A nanobody against a DinB-like protein from Bacillales

A site made of helices and an adjoining loop poses two chemical problems at once. Nonpolar side chains on the helices need a cover of matching shape, while charges and exposed backbone groups need partners to replace the water they lose. The target here, a DinB-like domain-containing protein from Bacillales, offers such a site to a 122-residue nanobody. All structures are computed, and each verdict on binding comes from assessing a predicted interface, with nothing measured.

Target sequence: MNRIEELVNEFAACNDWVKELTEVPEEELFQPIRKGKWSIAEIISHMTYCDRYVLEETIPQMKQDANLTTVDFEVINSKASAYAMIGVKAVQLVAEKLQIRNELVTVLREKTEQDFFATFILNGEEKDPYSGYPHTLFNYIAAFAWHDNHHKQQIDRFLLEKSK

Starting nanobody: QVQLQESGGGLVQPGGSLTLSCAASGYTFSDYLMGWFRQAPGKENEGVAAITPVYNAATYADSVKGRFTISRDNAKDTVYLRMNSLKPEDTAIYYCASFNPKERTRSQFAYWGQGTQVTVSS

The predicted pose of the binder on its target:
Amino acid sequence: MNRIEELVNEFAACNDWVKELTEVPEEELFQPIRKGKWSIAEIISHMTYCDRYVLEETIPQMKQDANLTTVDFEVINSKASAYAMIGVKAVQLVAEKLQIRNELVTVLREKTEQDFFATFILNGEEKDPYSGYPHTLFNYIAAFAWHDNHHKQQIDRFLLEKSK
Amino acid sequence: QVQLQESGGGLVQPGGSLTLSCAASGYTFSDYLMGWFRQAPGKENEGVAAITPVYNAATYADSVKGRFTISRDNAKDTVYLRMNSLKPEDTAIYYCASFNPKERTRSQFAYWGQGTQVTVSS
Repeated sequence: MNRIEELVNEFAACNDWVKELTEVPEEELFQPIRKGKWSIAEIISHMTYCDRYVLEETIPQMKQDANLTTVDFEVINSKASAYAMIGVKAVQLVAEKLQIRNELVTVLREKTEQDFFATFILNGEEKDPYSGYPHTLFNYIAAFAWHDNHHKQQIDRFLLEKSK
Repeated sequence: QVQLQESGGGLVQPGGSLTLSCAASGYTFSDYLMGWFRQAPGKENEGVAAITPVYNAATYADSVKGRFTISRDNAKDTVYLRMNSLKPEDTAIYYCASFNPKERTRSQFAYWGQGTQVTVSS
């Protein structure tokens, strides 16, 4: 299995743990994971809105030597939180998350090695200021998979505390 | 004392339009997430739309997307719901609600209006 296949499979595997969240009582899904932080429902909505933005707005611009810009992610975060807070049912929130990730993975599996490693400028930067790596589709997806795992750890910790 | 008061409800024919208003007082309106909820007879309260204090970004339930528009006027401390292409299924009591995002001690709207009736019938 090559590096691209391994990355895309890891990225797709996010859905394996997210789908289990329909078994959490709705009350717990909508509680902040601690004071001042998002609830699990808001985290699910955040991941959906980010995946949708990447699929619809970011990936289509990724070409060799392109100059990409993105919206301030706080705009996306605020909208995603509002969507969860109007009381969208947990089953619907999870289903939407699973669907958009599946669509994104489908698009990624159609990309060539050249597509994955084309370098571009993102928000005026040639390199990711955190990793120091060039901006490529590969590195962009790797960062999202890492971010998903951080959300998983936060959720798992909250649910473990609630089960005690 | 926080107060929310809805107005603009009424009887309208299928396919018609109506605009609801919600006047707010007793807090700094521009800091609050504002939402519209509805409750039809025999059904649970459901969220319809919300508008953020940051960038006035709007979100909608799937059942109303493309037909309803939420907006806010911070100078008048008022949130609006413009409802177009109304269907009998939109018949409900509509409630305005608010939430301060800086007070994430719970994930629920904290302040609610009294509601205004919307009836879509021929």

Residues are numbered sequentially along each chain, without an antibody numbering scheme. At the outset, the nanobody's CDR2 lies along the target helix that runs from V75 to I86, its CDR1 and framework meet the far end of that helix, and its CDR3 reaches the target loop around P32 to K37. Every change is in the nanobody, and each mutant is built from and compared with the best design so far.

The first mutant, T52I+Y55R, alters CDR2, where T52 rests against target S78 and Y55 against target V75. Computed binding goes down sharply. The mutant has no reliable predicted placement, so its contacts are unknown. Losing a hydroxyl at 52 or trading a ring for a charge beside valine could each be costly.

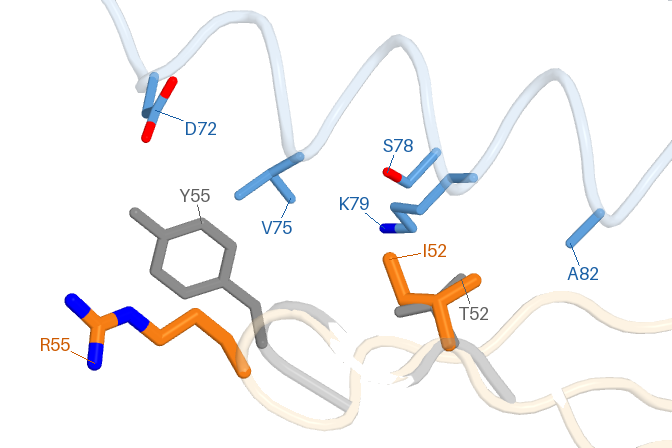
T52I+Y55R near target V75 and S78, with old side chains in gray, new ones in orange and target residues in blue. Each close-up shows one of several predicted models, with close polar atoms joined by dashes; the text counts only contacts that most of the models share.

L33Q+R104E touches both parts of the site. L33 in CDR1 covers target A82 and M85, while R104 in CDR3 lies against target G36 and K37, shares a backbone hydrogen bond with G36 and forms a salt bridge with E42. The result is a large fall in computed binding, again without a dependable model. An amide on a nonpolar patch and an acid facing E42 are both plausible causes.

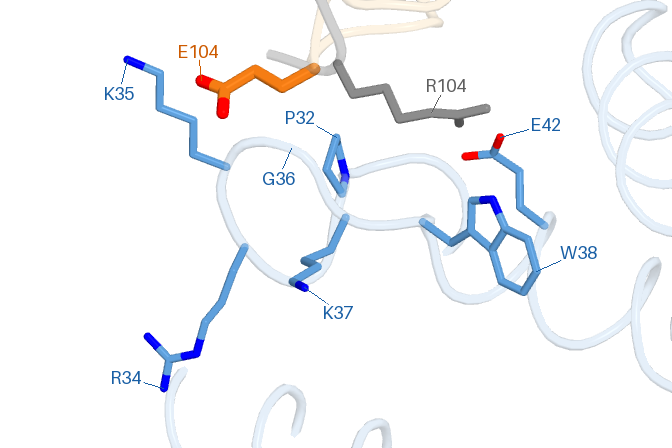
R104E with target G36, K37 and E42.

S107P replaces a CDR3 serine that sits against target P32. Computed binding goes down, and the prediction settles on no clear arrangement. Proline restricts the backbone and removes its amide hydrogen, which this version of the loop may tolerate poorly.

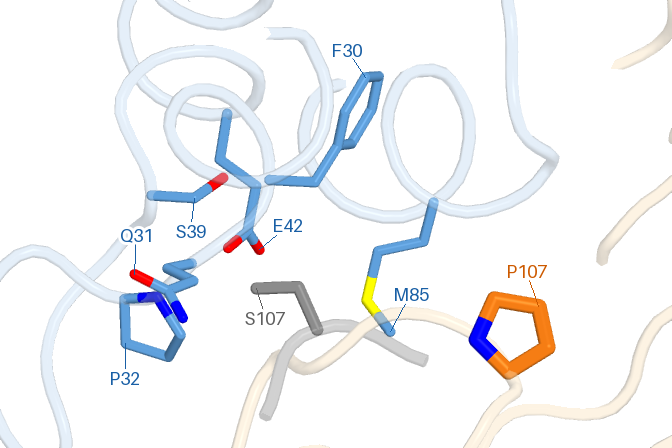
S107P laid onto the earlier design's pose, near target F30, Q31 and P32.

T52I is next made alone, at the threonine beside target S78. Computed binding goes down here too, with the placement uncertain. This change is therefore unfavorable even without Y55R, perhaps because a small polar side chain suits the neighboring serine better than a larger hydrocarbon does.

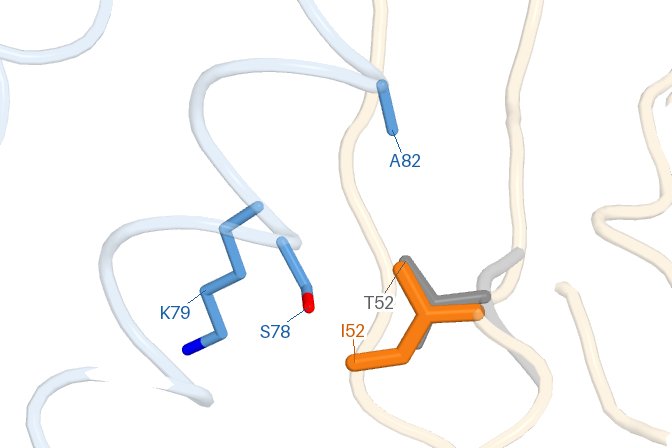
T52I with target S78, K79 and A82.

R106T shortens a CDR3 residue that only grazes target P32. Computed binding goes up, and this mutant becomes the best design so far. Threonine makes equally little contact, so the interface offers no direct explanation. Removing a flexible, charged side chain that lacks a target partner may help the loop settle.

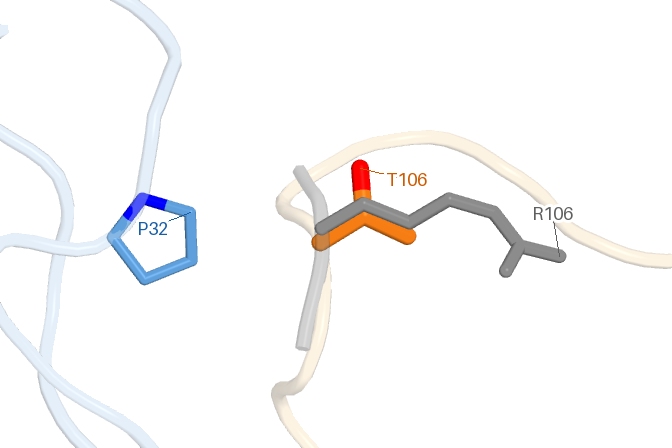
R106T beside target P32.

F99V, on that new background, removes a CDR3 ring that leans on target M85. Computed binding goes up again, and F99V is kept alongside R106T. Valine hardly reaches M85, but nanobody R104 now lies against it, giving up its packing with target G36 and K37. Nanobody E103 gains a salt bridge with target K35, and T105 a backbone hydrogen bond with target Q31, while L33 loses touch with target A82. The smaller residue seems to let CDR3 reseat itself with better polar pairing.

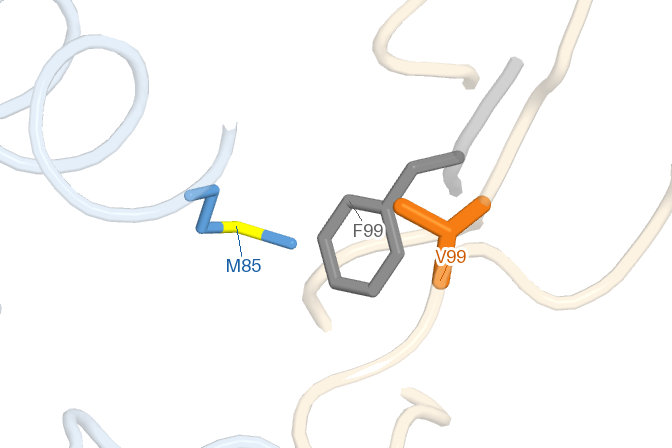
F99V beside target M85.

Y55S+K102S trims side chains in CDR2 and CDR3. In the best design so far, Y55 hydrogen-bonds to target D72 and covers V75, whereas K102 merely brushes target K35 and G36. Computed binding goes down steeply. S55 still meets V75 but loses D72, and S102 stays marginal. Nanobody S107 gains a hydrogen bond to the backbone of target F30, while T105 loses its bond to Q31. The missing tyrosine is the likelier cause, though the two changes are not separated.

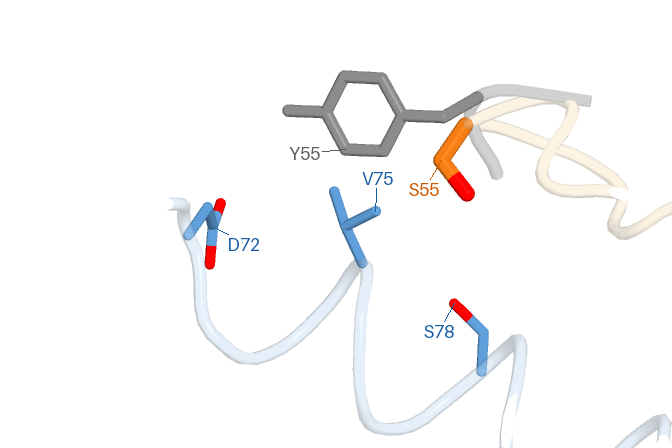
Y55S with target D72, V75 and S78.

L33N puts an amide in place of the CDR1 leucine that contacts target M85. A large drop in computed binding follows. Asparagine scarcely reaches the methionine, and the salt bridge from nanobody E103 to target K35 disappears. Leucine probably supplies a nonpolar cover that a shorter, polar residue cannot, and it may also steady CDR3.

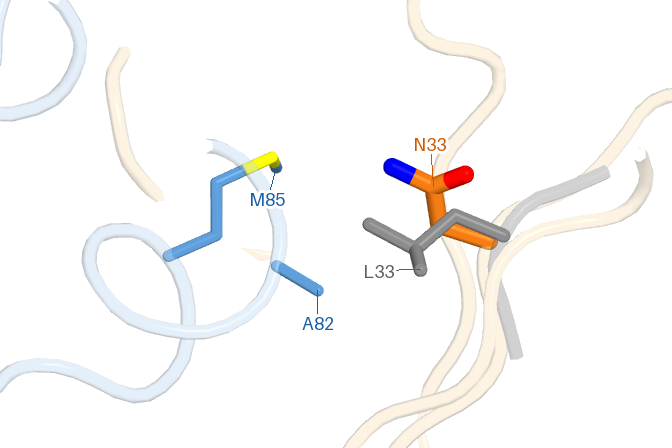
L33N with target A82 and M85.

R104Y exchanges the CDR3 arginine that now spans target P32 and M85 while bonding to the G36 backbone and pairing with E42. Computed binding goes down by a wide margin. Tyrosine keeps the contacts with P32 and M85 and hydrogen-bonds to E42, as nanobody S107 now does. However, the G36 bond is gone, as are the links from E103 to target K35 and from T105 to target Q31. Neutral hydrogen bonds appear to be a poor substitute for the charge pair that holds this loop.

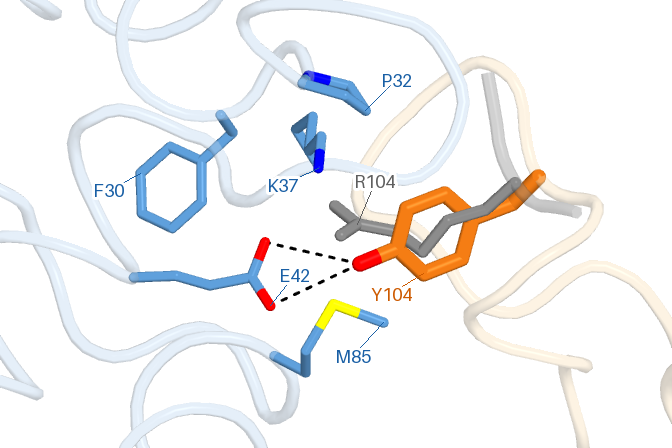
R104Y with target P32, E42 and M85.

T106R+S107A restores arginine at a CDR3 position that skims target Q31 and P32, and removes the hydroxyl from S107, which now rests on target F30. Computed binding goes down. The contacts are essentially unchanged and do not explain it. The direction agrees with the earlier preference for threonine at 106, but the alanine may contribute.

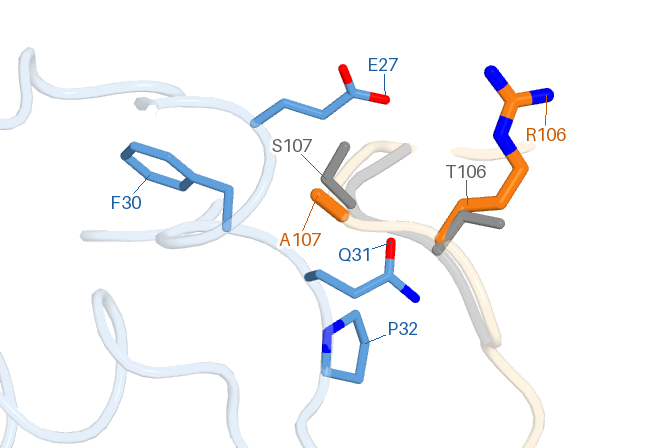
T106R+S107A with target F30, Q31 and P32.

Y55F+T59K alters two CDR2 residues: Y55, which meets target D72 and V75, and T59, which nestles against target A82, Y83 and I86. Computed binding goes down heavily, and no trustworthy model of the complex emerges. Phenylalanine cannot hydrogen-bond to D72, and lysine brings length and charge to a largely nonpolar patch. Either could be responsible.

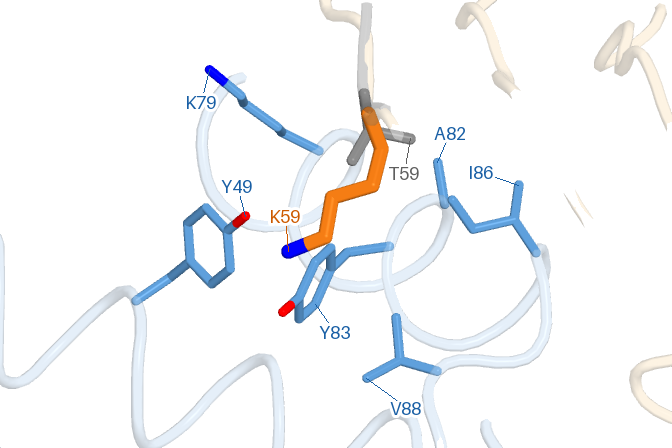
T59K laid onto the earlier design's pose, near target A82, Y83 and I86.

E103R reverses the charge of the CDR3 residue paired with target K35. With it, computed binding goes down. Arginine makes only glancing contact with the lysine, and nanobody T105 loses its bond to target Q31. An attraction has probably become a repulsion that disturbs the neighboring loop.

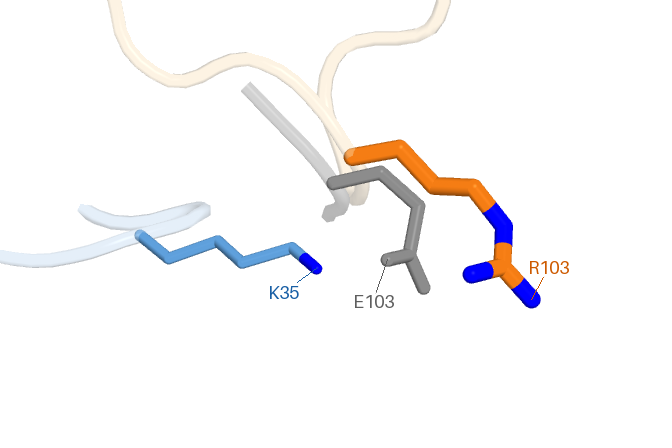
E103R beside target K35.

P101Y+T105W brings large rings into CDR3, where P101 just reaches target G36, and T105 lies against target K35 and has the backbone bond with Q31. Computed binding goes down. Yet Y101 hydrogen-bonds to target S81 and contacts M85, W105 stays against K35, and nanobody R104 and S107 gain hydrogen bonds to the target. The Q31 bond is lost, however. The added contacts may not repay a disturbed loop shape, and neither change can be singled out.

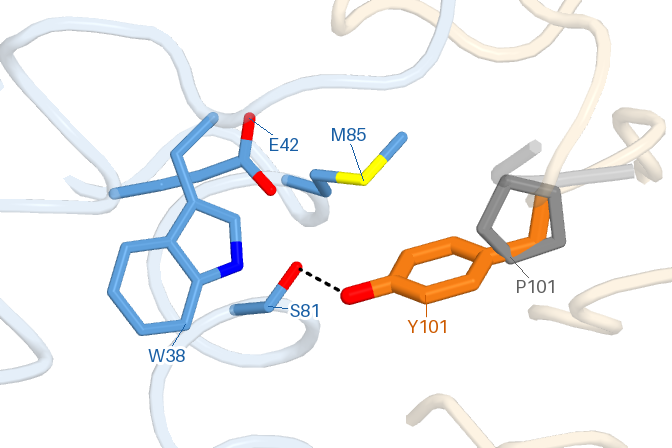
P101Y with target S81 and M85.

L33F enlarges the CDR1 leucine next to target M85 while keeping it nonpolar. The mutant's computed binding goes down. The ring spreads over target S81, A82 and M85, but nanobody F37 parts from target I86 and T105 loses its bond to Q31. Together with L33N, this suggests that position 33 needs the right size as well as nonpolar character.

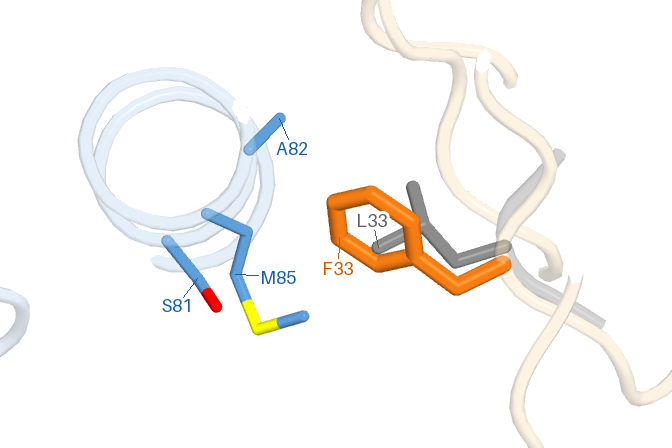
L33F with target S81, A82 and M85.

T52F places a ring at the CDR2 threonine beside target S78. Once more, computed binding goes down. Phenylalanine reaches target S78, S81 and A82, nanobody A57 joins it at S78, and R104 gains a hydrogen bond to the backbone of target K37. These additions do not account for the decline, but both larger, nonpolar replacements at 52 are consistent with a preference for something small and polar.

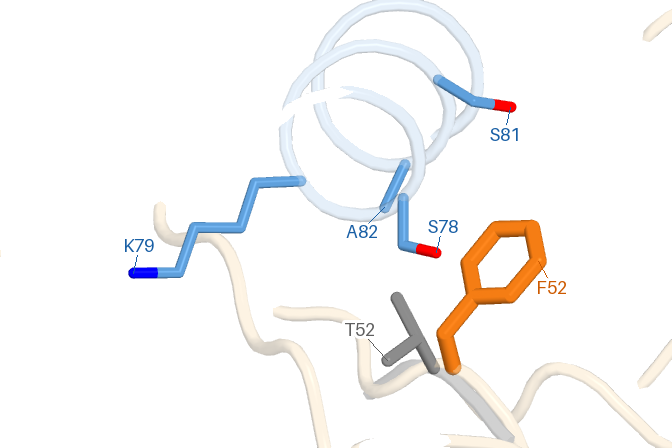
T52F with target S78, S81 and A82.

A58T+S107P combines a change in CDR2, where A58 is barely within reach of target K79, with one in CDR3, where S107 rests on target F30. Computed binding goes up, and both changes are retained. T58 remains peripheral, while P107 lies against target F30 and Q31. Proline was unfavorable in the starting design, so it may suit only the loop as reshaped after R106T and F99V. The gain could also come from A58T, which is never tested alone.

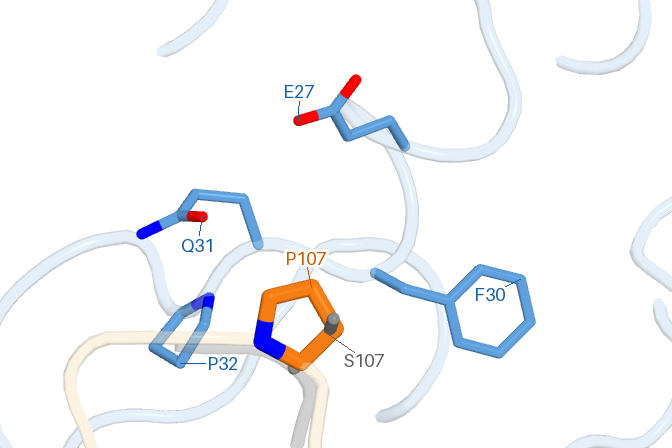
S107P with target F30, Q31 and P32.

The best design overall carries A58T+F99V+R106T+S107P. Its computed binding is far above that of the starting nanobody, and its interface is predicted with confidence.

Final nanobody: QVQLQESGGGLVQPGGSLTLSCAASGYTFSDYLMGWFRQAPGKENEGVAAITPVYNATTYADSVKGRFTISRDNAKDTVYLRMNSLKPEDTAIYYCASVNPKERTTPQFAYWGQGTQVTVSS

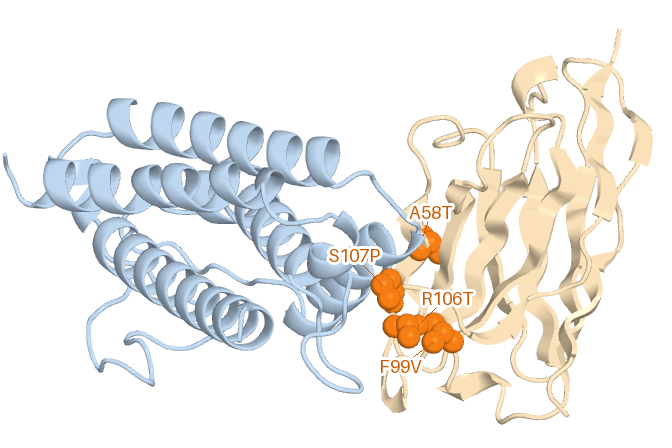
The final complex, with the target in pale blue, the nanobody in pale orange and the side chains that differ from the start as orange spheres.

Along the target helix, the predictions favor a closely fitted, mostly nonpolar cover. Nanobody L33 and F109 meet target M85, and framework F37 and G47 meet I86, the glycine through a backbone hydrogen bond. Leucine does better at 33 than either asparagine or phenylalanine, and small, polar T52 is preferred beside target S78. Y55 near target E74 and V75, and T59 against A82, Y83 and I86, are reasonable to keep, although both were changed only in pairs.

In CDR3, the predictions favor complementary charges: an acid at 103 for target K35 and arginine at 104 for target E42, with backbone bonds from R104 to target G36 and from T105 to target Q31. Valine at 99 and threonine at 106 are preferred to the larger originals, and proline at 107 is favored only in the company of the other retained changes. The things to avoid are reversed or missing charges at 103 and 104, a polar residue at 33, and extra bulk at 33 or 52, where touching more of the target comes with weaker computed binding.